# Antibody mutations at the interface with a putative sporulation-like protein

The target was a putative sporulation-like protein from Clostridiaceae.

Target sequence (residues named without a prefix): MIDMSFSLNDLKSMEVIDVSIGAKIGYISDYMIDTNTFRVLSIIVSYGKVSWFFKNNCLEIPWEKIMKIGLDVILVDGSNMDLLLE

Starting antibody Fv (heavy chain H: and light chain L:, each numbered sequentially): VH: EVQLVESGGGLVKPGGSLRLSCAASGFTLSRYIMHWVRQTPEKRLEWVATIRRLYNETYFPDSVKGRFTISRDNAKNSLYLQMNSLRAEDTAVYYCARLPRYIPELRLYQEDVWGQGTTVTVSS VL: DIVMTQTPLSLSVTPGQPASISCKSSQRLGDDDDDIELNWYLQKPGQSPQLLIYYVSNRASGVPDRFSGSGSGTDFTLKISRVEAEDVGVYYCMQENSNSKTFGGGTKVEIK

Predicted structure:
């Protein structure tokens, strides 16, 4: 949507949902950025109970797996995804 | 096939240093949390180091904290354990390992992998 | 640190008979009831440890269904419904939390 822009903090308030299995994953806690191209490579999504001192229980989801960014949710395609567990 | 192979063990005097290596094949080591686990002559298993995938965070039990460091070389697909100020109680077989992770709600299961071990003997 | 206590220290079992190994933790495992990271390993003579049971009760790939795990709180059990000669070795439980991993002292299983 052309008139839709989000701050990185706005995205962190949205729930990330894996549409391939209909499962809630969690919330964005961090981003991986390519310092050569300045593009976002992936989102880091915290799941379950999260300690704010330690970033445990995280998944790294490649940016290209994001299907849609809505107002309240981020939809990702988790099918055939090589999710990286923390 | 997925494999871990340790090397670099040997005999060293108390106060000495030794660097262990672990070569991974069949998987990309940097995509996983990796560990070192040792087995004493009394057959006790002890965790000694962890390196997490994100942020290169490392963790150690108090028994080795400040003396051991863990690192990896992504180009060589290898994990390292640097052991300094070695003591007799550090005598053990050292395994590098990937431990299991399971999140049923996300249908995620990550299998464990263990190496065959390398022997470190700390003796005068 | 969490101490894991295994009993018995050794078992001598007639082939085909059941065996049971207890693992007790010094404190409750898992703050959320469903996230108990308690694993069981078998180390056969001359080999590295191999995973049998992960997260209390799930069998690892290739592990026969004669192996089962159960438990909650501080009390955990590994059962072998019919011990076979290939089951000889030392069995270890292991707990994992965010900052530490501790193993039980091991239970040696032998055939009578």
């Amino acid at each position: 949507m052309i008139d839709m822009s989000f701050s990185l903090n706005d995205l962190k308030s949205m729930e990330v949902i894996d549409v391939s299995i209909g499962a809630k994953i969690g919330y964005i806690s961090d981003y991986m950025i390519d310092t050569n191209t300045f593009r976002v490579l992936s989102i880091i999504v915290s799941y379950g109970k999260v300690s704010w001192f330690f970033k445990n229980n995280c998944l790294e989801i490649p940016w290209e797996k994001i299907m849609k960014i809505g107002l309240d949710v981020i939809l990702v395609d988790g099918s055939n995804m090589d999710l990286l567990l923390e | 096939e997925v494999q871990l192979v340790e090397s670099g063990g040997g005999l060293v005097k108390p106060g000495g240093s030794l660097r262990l290596s672990c070569a991974a094949s069949g998987f990309t080591l940097s995509r996983y949390i990796m560990h070192w686990v040792r087995q004493t002559p009394e057959k006790r298993l002890e965790w000694v180091a962890t390196i997490r995938r994100l942020y290169n965070e490392t963790y150690f039990p108090d028994s080795v904290k400040g003396r051991f460091t863990i690192s990896r070389d992504n180009a060589k697909n290898s994990l390292y354990l640097q052991m300094n100020s070695l003591r007799a109680e550090d005598t053990a077989v050292y395994y590098c390992a990937r431990l299991p992770r399971y999140i049923p709600e996300l249908r995620l299961y990550q299998e464990d992998v263990w190496g065959q071990g390398t022997t470190v003997t700390v003796s005068s | 640190d969490i101490v894991m206590t295994q009993t018995p220290l050794s078992l001598s079992v007639t082939p085909g008979q059941p065996a049971s190994i207890s693992c007790k933790s010094s404190q409750r495992l898992g703050d959320d009831d469903d996230d108990i990271e308690l694993n069981w390993y078998l180390q056969k003579p001359g080999q590295s440890p191999q995973l049998l049971i992960y997260y209390v009760s799930n069998r690892a790939s290739g592990v026969p269904d004669r192996f089962s795990g159960s438990g909650s709180g501080t009390d955990f059990t590994l059962k072998i419904s019919r011990v076979e000669a290939e089951d000889v070795g030392v069995y270890y439980c292991m707990q994992e939390n965010s900052n530490s991993k501790t193993f039980g002292g091991g239970t040696k299983v032998e055939i009578k």

All structures and outcomes here were computed predictions, and none was confirmed by experiment.

## The heavy-chain loops and the target's C-terminal tail

Trial 1 changed H:tyrosine 55 to histidine in CDR-H2 and H:arginine 101 to asparagine in CDR-H3, and was predicted to be strongly deleterious. H:Tyr55 had hydrogen-bonded to Asp30, while H:Arg101 had lain against Leu85 and bonded to Tyr47, Asn57 and the Glu86 backbone. Shorter side chains may have missed these partners, although the variant could not be placed reliably.

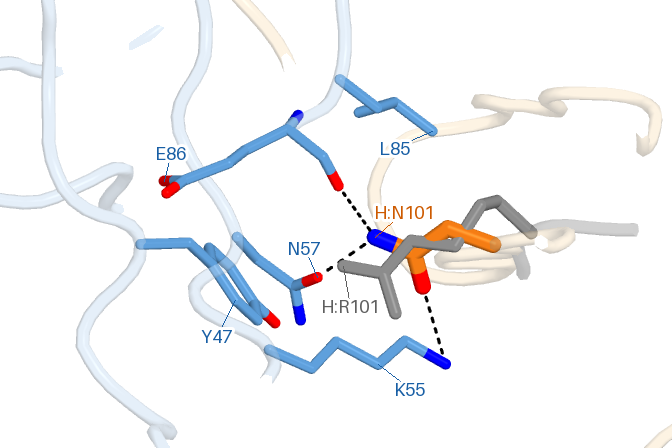
H:arginine 101 (gray, old) to asparagine (orange, new), with target Tyr47, Asn57, Leu85 and Glu86 in blue. Only one of the repeated predictions is pictured each time, with dashes for its possible hydrogen bonds; the text counts only contacts that most of the models share.

Trial 2, H:arginine 52 to aspartate in CDR-H2 with H:arginine 101 to methionine, scored far below the start. No dependable binding mode emerged. Aspartate would be expected to repel Glu86, the salt-bridge partner of H:Arg52, and methionine could not donate the hydrogen bonds of H:Arg101.

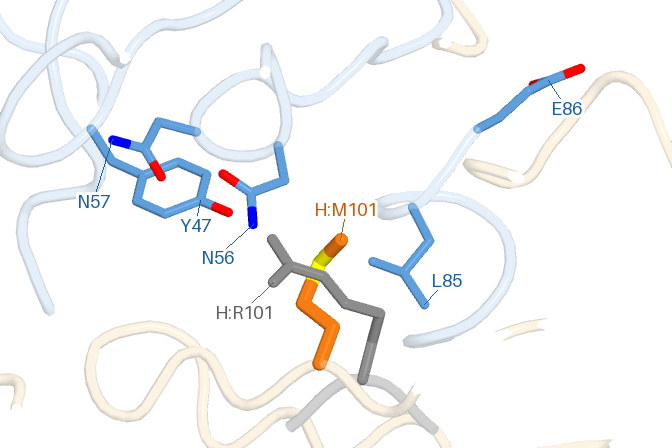
H:arginine 101 to methionine, beside target Tyr47, Asn57 and Glu86.

Trial 3 combined H:arginine 31 to tyrosine in CDR-H1 with H:arginine 53 to glutamine in CDR-H2, and was computed to be highly unfavorable. H:Arg31 had formed a salt bridge with Asp82, and H:Arg53 with both Glu60 and Glu86. The new geometry was uncertain, but removing two positive charges probably suited this acidic surface poorly.

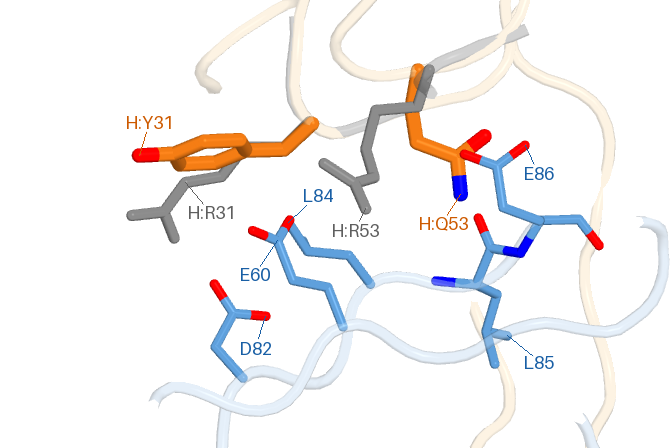
H:arginine 53 to glutamine and H:arginine 31 to tyrosine, overlaid on the earlier pose near target Glu60, Asp82 and Glu86.

In trial 4, H:tyrosine 55 to arginine and H:arginine 101 to glutamine were predicted to be deleterious. Arginine might in principle have paired with Asp30, but the model settled on no clear arrangement. All three replacements of H:Arg101 had now accompanied a loss, suggesting that its reach and charge mattered, though none was tested alone.

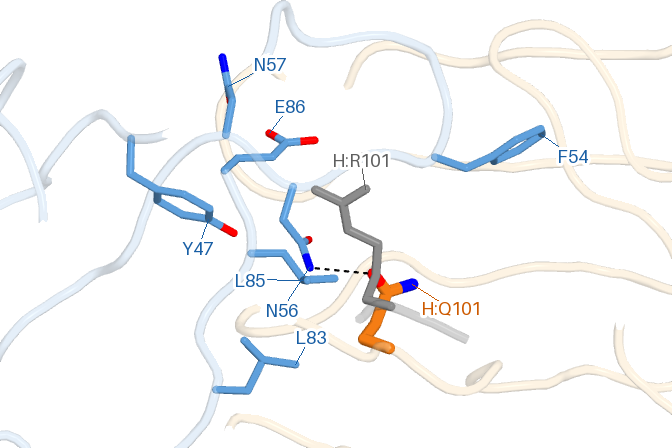
H:arginine 101 to glutamine, near target Tyr47, Asn57 and Glu86.

Trial 5 took H:arginine 31 to lysine and H:tyrosine 55 to glycine, and was predicted to bind far more weakly. Lysine kept the positive charge, whereas glycine removed the ring that had rested against Asp30 and may have loosened the loop. Without a trustworthy structure, the cause remained open.

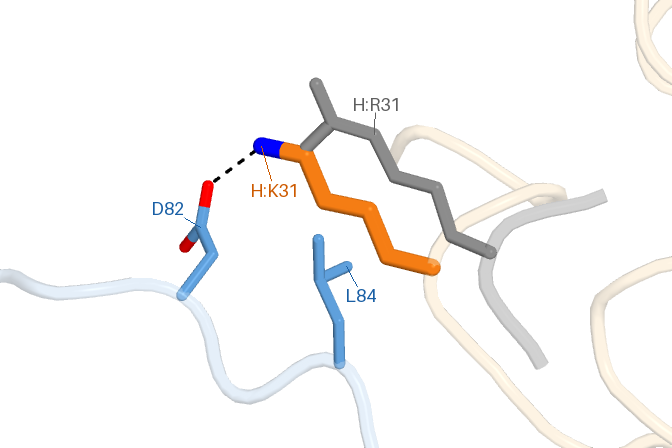
H:arginine 31 to lysine, with target Asp82 and Leu84.

Trial 6 paired H:arginine 53 to tyrosine with H:glutamine 110 to tryptophan in CDR-H3, and scored far below the start, still the best design so far. Its placement was unresolved. Tyrosine could not replace the salt bridges to Glu60 and Glu86, and tryptophan may have crowded Leu85, which the glutamine had touched.

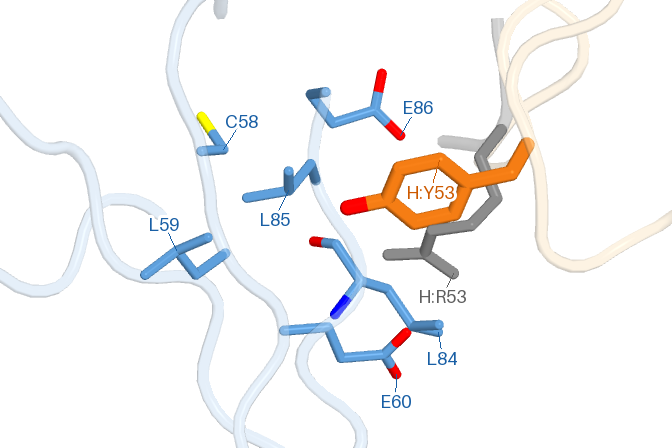
H:arginine 53 to tyrosine, overlaid on the earlier pose near target Glu60, Leu84 and Glu86.

Trial 7 changed H:isoleucine 33 to valine in CDR-H1 and L:serine 98 to threonine in CDR-L3, and was predicted to be beneficial. Valine lay against Glu86 as isoleucine had, and neither residue at L:98 held a consistent contact, so local contacts did not explain the gain. Nearby, H:Arg53 traded a hydrogen bond with Glu86 for one with the Leu84 backbone. Both mutations were carried forward.

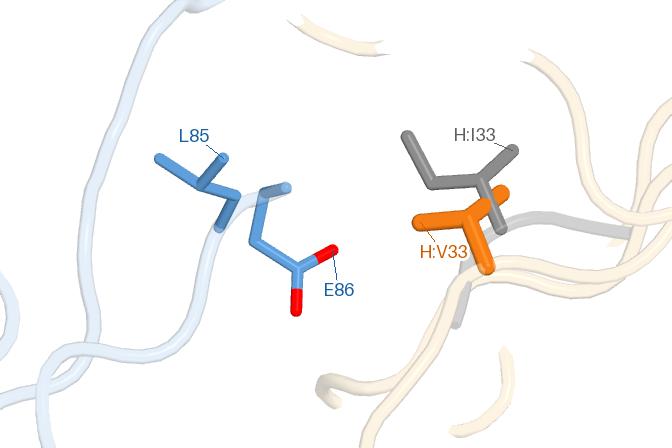
H:isoleucine 33 to valine, beside target Leu85 and Glu86.

Trial 8, H:arginine 53 to glutamine with H:leucine 54 to isoleucine, scored below the best design so far. Glutamine hydrogen-bonded to the tail's backbone but gave up both salt bridges. Isoleucine still touched Ile44, yet lost Met32 and the backbone hydrogen bond to Glu86. The antibody shifted and the H:Arg52 salt bridge also broke, suggesting that charge pairing had helped position the loop.

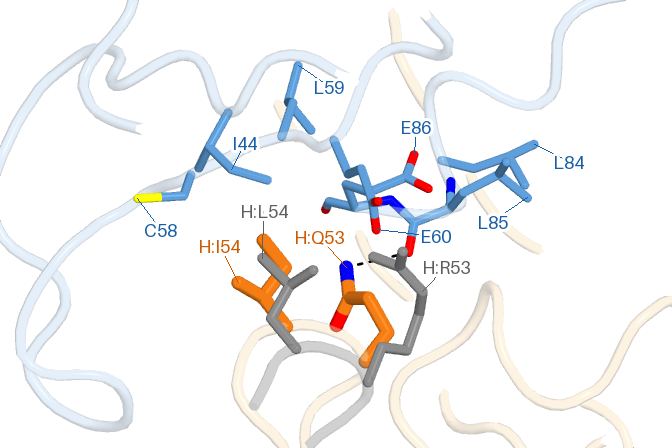
H:arginine 53 to glutamine and H:leucine 54 to isoleucine, with target Ile44, Glu60 and Glu86.

In trial 9, H:arginine 31 to serine and H:arginine 107 to glycine in CDR-H3 were computed to be unfavorable. Serine only grazed Leu84, and glycine lost the contact with Ile21. Both arginines had leaned on these nonpolar residues, so their long carbon chains probably provided useful packing.

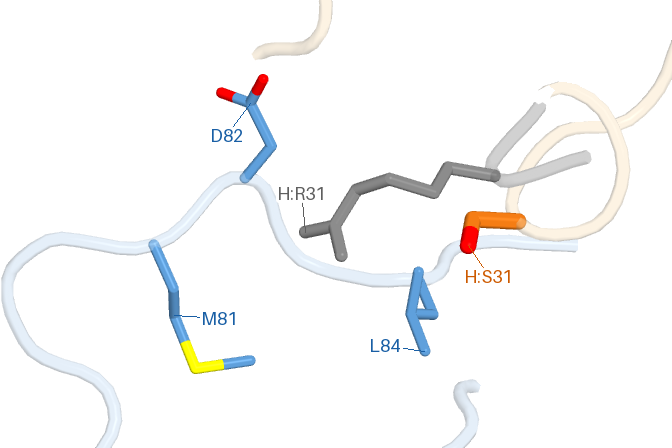
H:arginine 31 to serine, near target Met81, Asp82 and Leu84.

## CDR-H3 and the surface around Tyr47

Trial 10 changed H:isoleucine 103 to valine and H:glutamate 105 to arginine, and was predicted to bind more tightly. Valine preserved the packing against Tyr47 and Leu85. Where glutamate had merely brushed Ile21 and Ala23, arginine hydrogen-bonded to the backbones of Lys24, Ile25 and Tyr47. Its ability to donate bonds to backbone carbonyls offered the likeliest explanation, though the mutations were not separated. Both were kept.

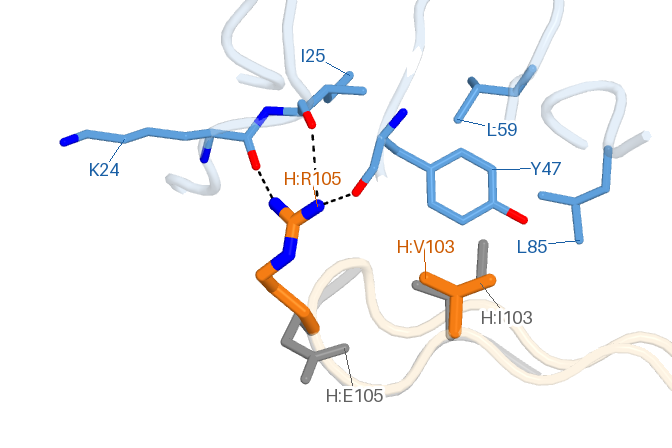
H:glutamate 105 to arginine and H:isoleucine 103 to valine, with target Lys24, Ile25, Tyr47 and Leu85.

Trial 11, H:valine 103 to threonine with L:arginine 28 to tyrosine in CDR-L1, was predicted to be damaging. Threonine kept Tyr47 but lost Leu85, perhaps because a hydroxyl suited that nonpolar spot less than a methyl group. The faint contacts of L:Arg28 with Trp52 and Phe53 disappeared, as did a backbone hydrogen bond from L:Glu96 to Lys55.

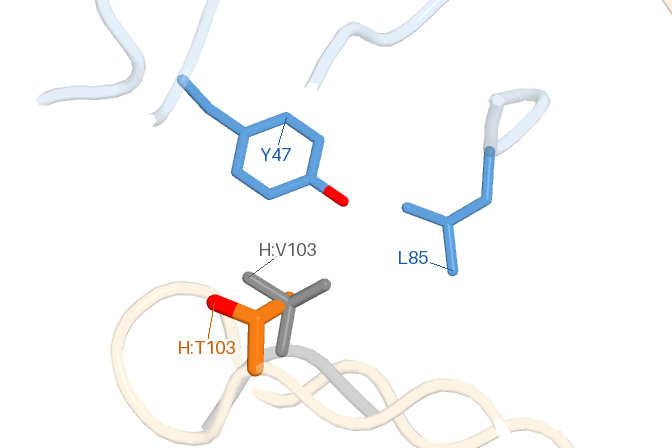
H:valine 103 to threonine, beside target Tyr47 and Leu85.

Trial 12 took H:arginine 53 to threonine and H:leucine 106 to valine, and scored far below the best design so far. Threonine hydrogen-bonded to Glu86 but lost both salt bridges and the packing against Leu84. Valine retained Ile25 and exchanged Tyr47 for Leu59 and Leu83, while H:Arg105 lost its bond to Lys24. The new nonpolar contacts apparently could not offset these losses.

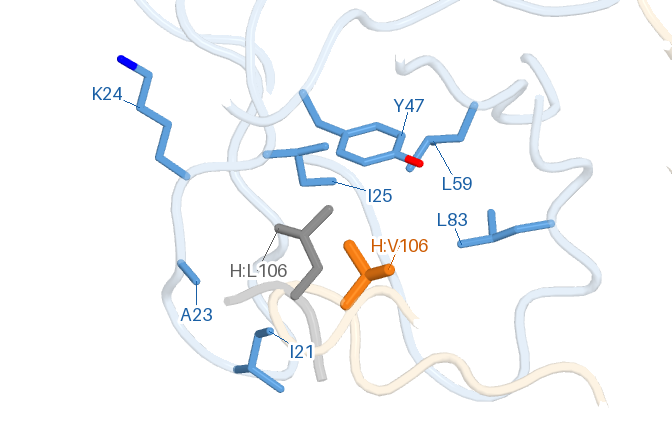
H:leucine 106 to valine, among target Ile25, Tyr47, Leu59 and Leu83.

## The light chain and the loop bearing Phe53 and Phe54

In trial 13, L:glutamine 27 to phenylalanine in CDR-L1 and L:glutamate 96 to serine in CDR-L3 were predicted to be advantageous. Glutamine had hardly reached Phe53, whereas phenylalanine nestled against both Phe53 and Phe54, plausibly shielding their rings from water. Serine kept the backbone hydrogen bond to Lys55. L:Asp31 and L:Asn97 also met Phe54, and L:Asn97 gained a backbone bond with Lys55. The two mutations, untested separately, were carried forward.

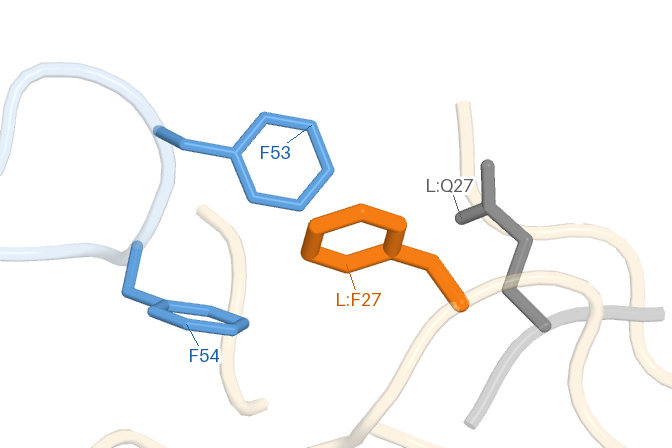
L:glutamine 27 to phenylalanine, with target Phe53 and Phe54.

## The tail and its flanking surfaces

Trial 14 changed H:leucine 54 to histidine and H:leucine 108 to proline in CDR-H3, and was computed to be highly unfavorable. Histidine hydrogen-bonded to Glu60 and Glu86 but left Ile44. Proline lost the contacts with Leu83 and Leu85 and may have distorted the loop. Exposed polar bonds were probably a poor exchange for hydrophobic packing.

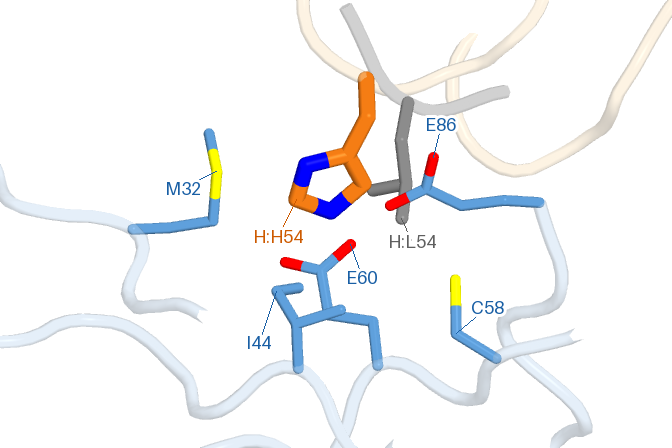
H:leucine 54 to histidine, near target Met32, Ile44, Glu60 and Glu86.

Trial 15, H:arginine 31 to tryptophan with H:glutamine 110 to alanine, was predicted to bind more weakly. Tryptophan still covered Leu84 but could not form the salt bridge with Asp82, and alanine no longer reached Leu85. Either loss could have contributed.

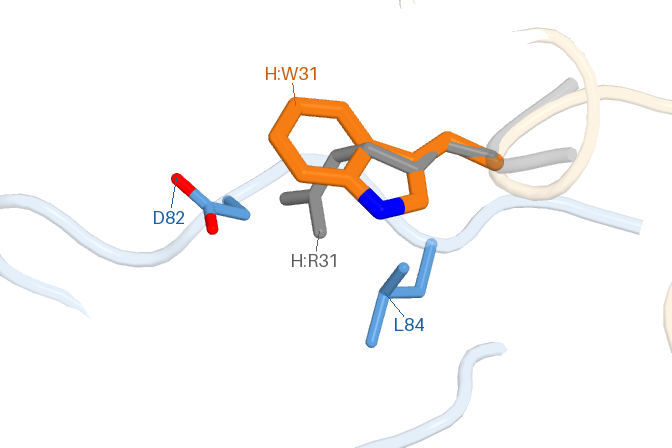
H:arginine 31 to tryptophan, beside target Asp82 and Leu84.

Trial 16 combined H:arginine 53 to asparagine with H:valine 103 to tryptophan, and was predicted to be severely damaging. Asparagine touched only Leu85, without the arginine's salt bridges or hydrogen bonds. Tryptophan contacted Tyr47, Leu59 and Glu86 but left Leu85. It also hydrogen-bonded to Tyr47 while H:Arg101 ceased to, suggesting that the large ring disturbed its neighbors.

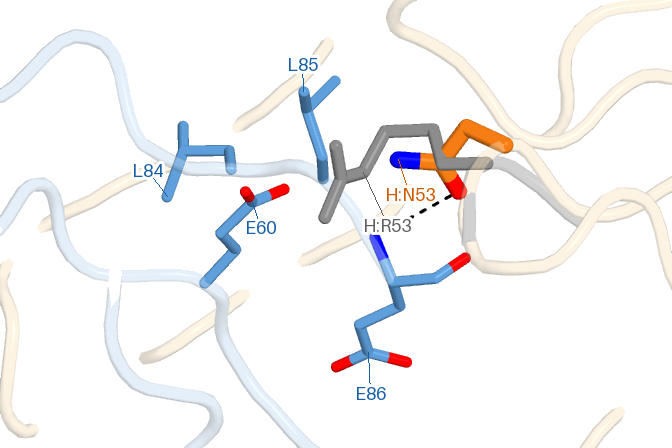
H:arginine 53 to asparagine, with target Glu60, Leu84, Leu85 and Glu86.

In trial 17, H:arginine 52 to tyrosine and L:phenylalanine 27 to tyrosine were predicted to be neutral. H:Tyr52 stayed against Glu86 without the salt bridge, and L:Tyr27 maintained the contacts with Phe53 and Phe54. Positive charge at H:52 therefore seemed dispensable here when packing remained. Neither mutation was adopted.

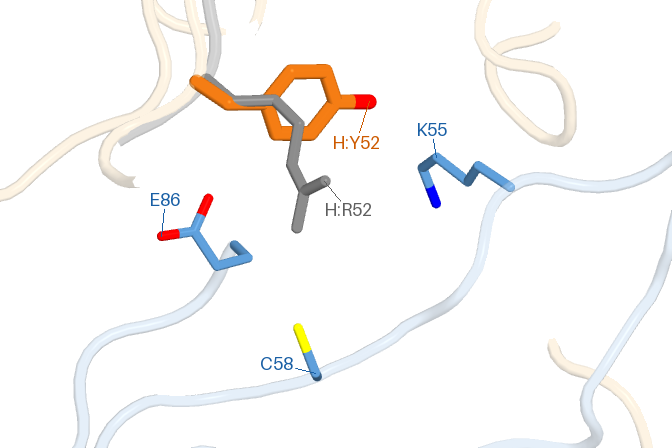
H:arginine 52 to tyrosine, near target Lys55, Cys58 and Glu86.

Trial 18 changed H:arginine 107 to glutamate and L:asparagine 97 to phenylalanine in CDR-L3, and scored below the best design so far. Glutamate still touched Ile21. Phenylalanine kept Phe54, but the backbone bond with Lys55 vanished, along with the contacts of L:Ile2 with Phe53 and L:Asp31 with Phe54. Another ring may have crowded this patch, although the charge reversal could also have mattered.

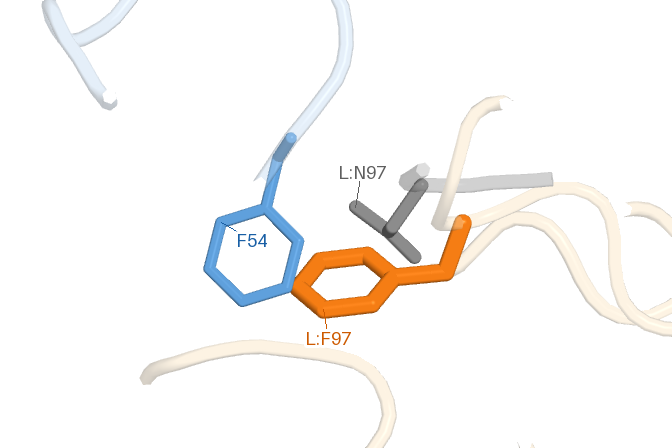
L:asparagine 97 to phenylalanine, beside target Phe54.

## The whole interface

The best design overall came from trial 13 and scored far above the start. It carried H:Val33, H:Val103, H:Arg105, L:Phe27, L:Ser96 and L:Thr98.

Final sequence: VH: EVQLVESGGGLVKPGGSLRLSCAASGFTLSRYVMHWVRQTPEKRLEWVATIRRLYNETYFPDSVKGRFTISRDNAKNSLYLQMNSLRAEDTAVYYCARLPRYVPRLRLYQEDVWGQGTTVTVSS VL: DIVMTQTPLSLSVTPGQPASISCKSSFRLGDDDDDIELNWYLQKPGQSPQLLIYYVSNRASGVPDRFSGSGSGTDFTLKISRVEAEDVGVYYCMQSNTNSKTFGGGTKVEIK

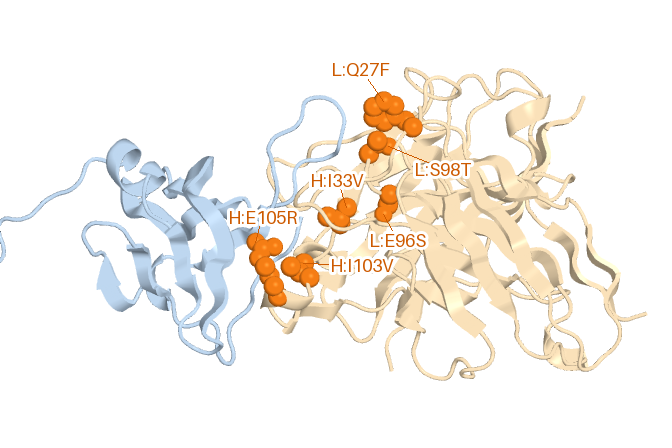
The final complex, with the target pale blue, the binder pale orange and side chains that differ from the start as orange spheres.

The predictions favored a binder that met both the charges and the leucines of the target's tail, although paired mutations left each position's role an inference. Arginine was preferred at H:53 between Glu60 and Glu86, at H:31 beside Asp82 and Leu84, and at H:101 and H:105 as a long hydrogen-bond donor. Aliphatic side chains suited H:54, H:103 and H:108, against Ile44, Tyr47, Leu83 and Leu85, and tyrosine suited H:55 beside Asp30. On the light chain, the models favored an aromatic ring at L:27 against Phe53 and Phe54, with the backbone bonds from L:96 and L:97 to Lys55 intact.

Tyrosine appeared to be tolerated at H:52. The predictions argued against aspartate there, against replacing H:Arg53 or H:Arg101, and against trimming side chains until they lost their nonpolar partners. Proline at H:108, threonine or tryptophan at H:103 and phenylalanine at L:97 likewise appeared only in variants predicted to bind more weakly.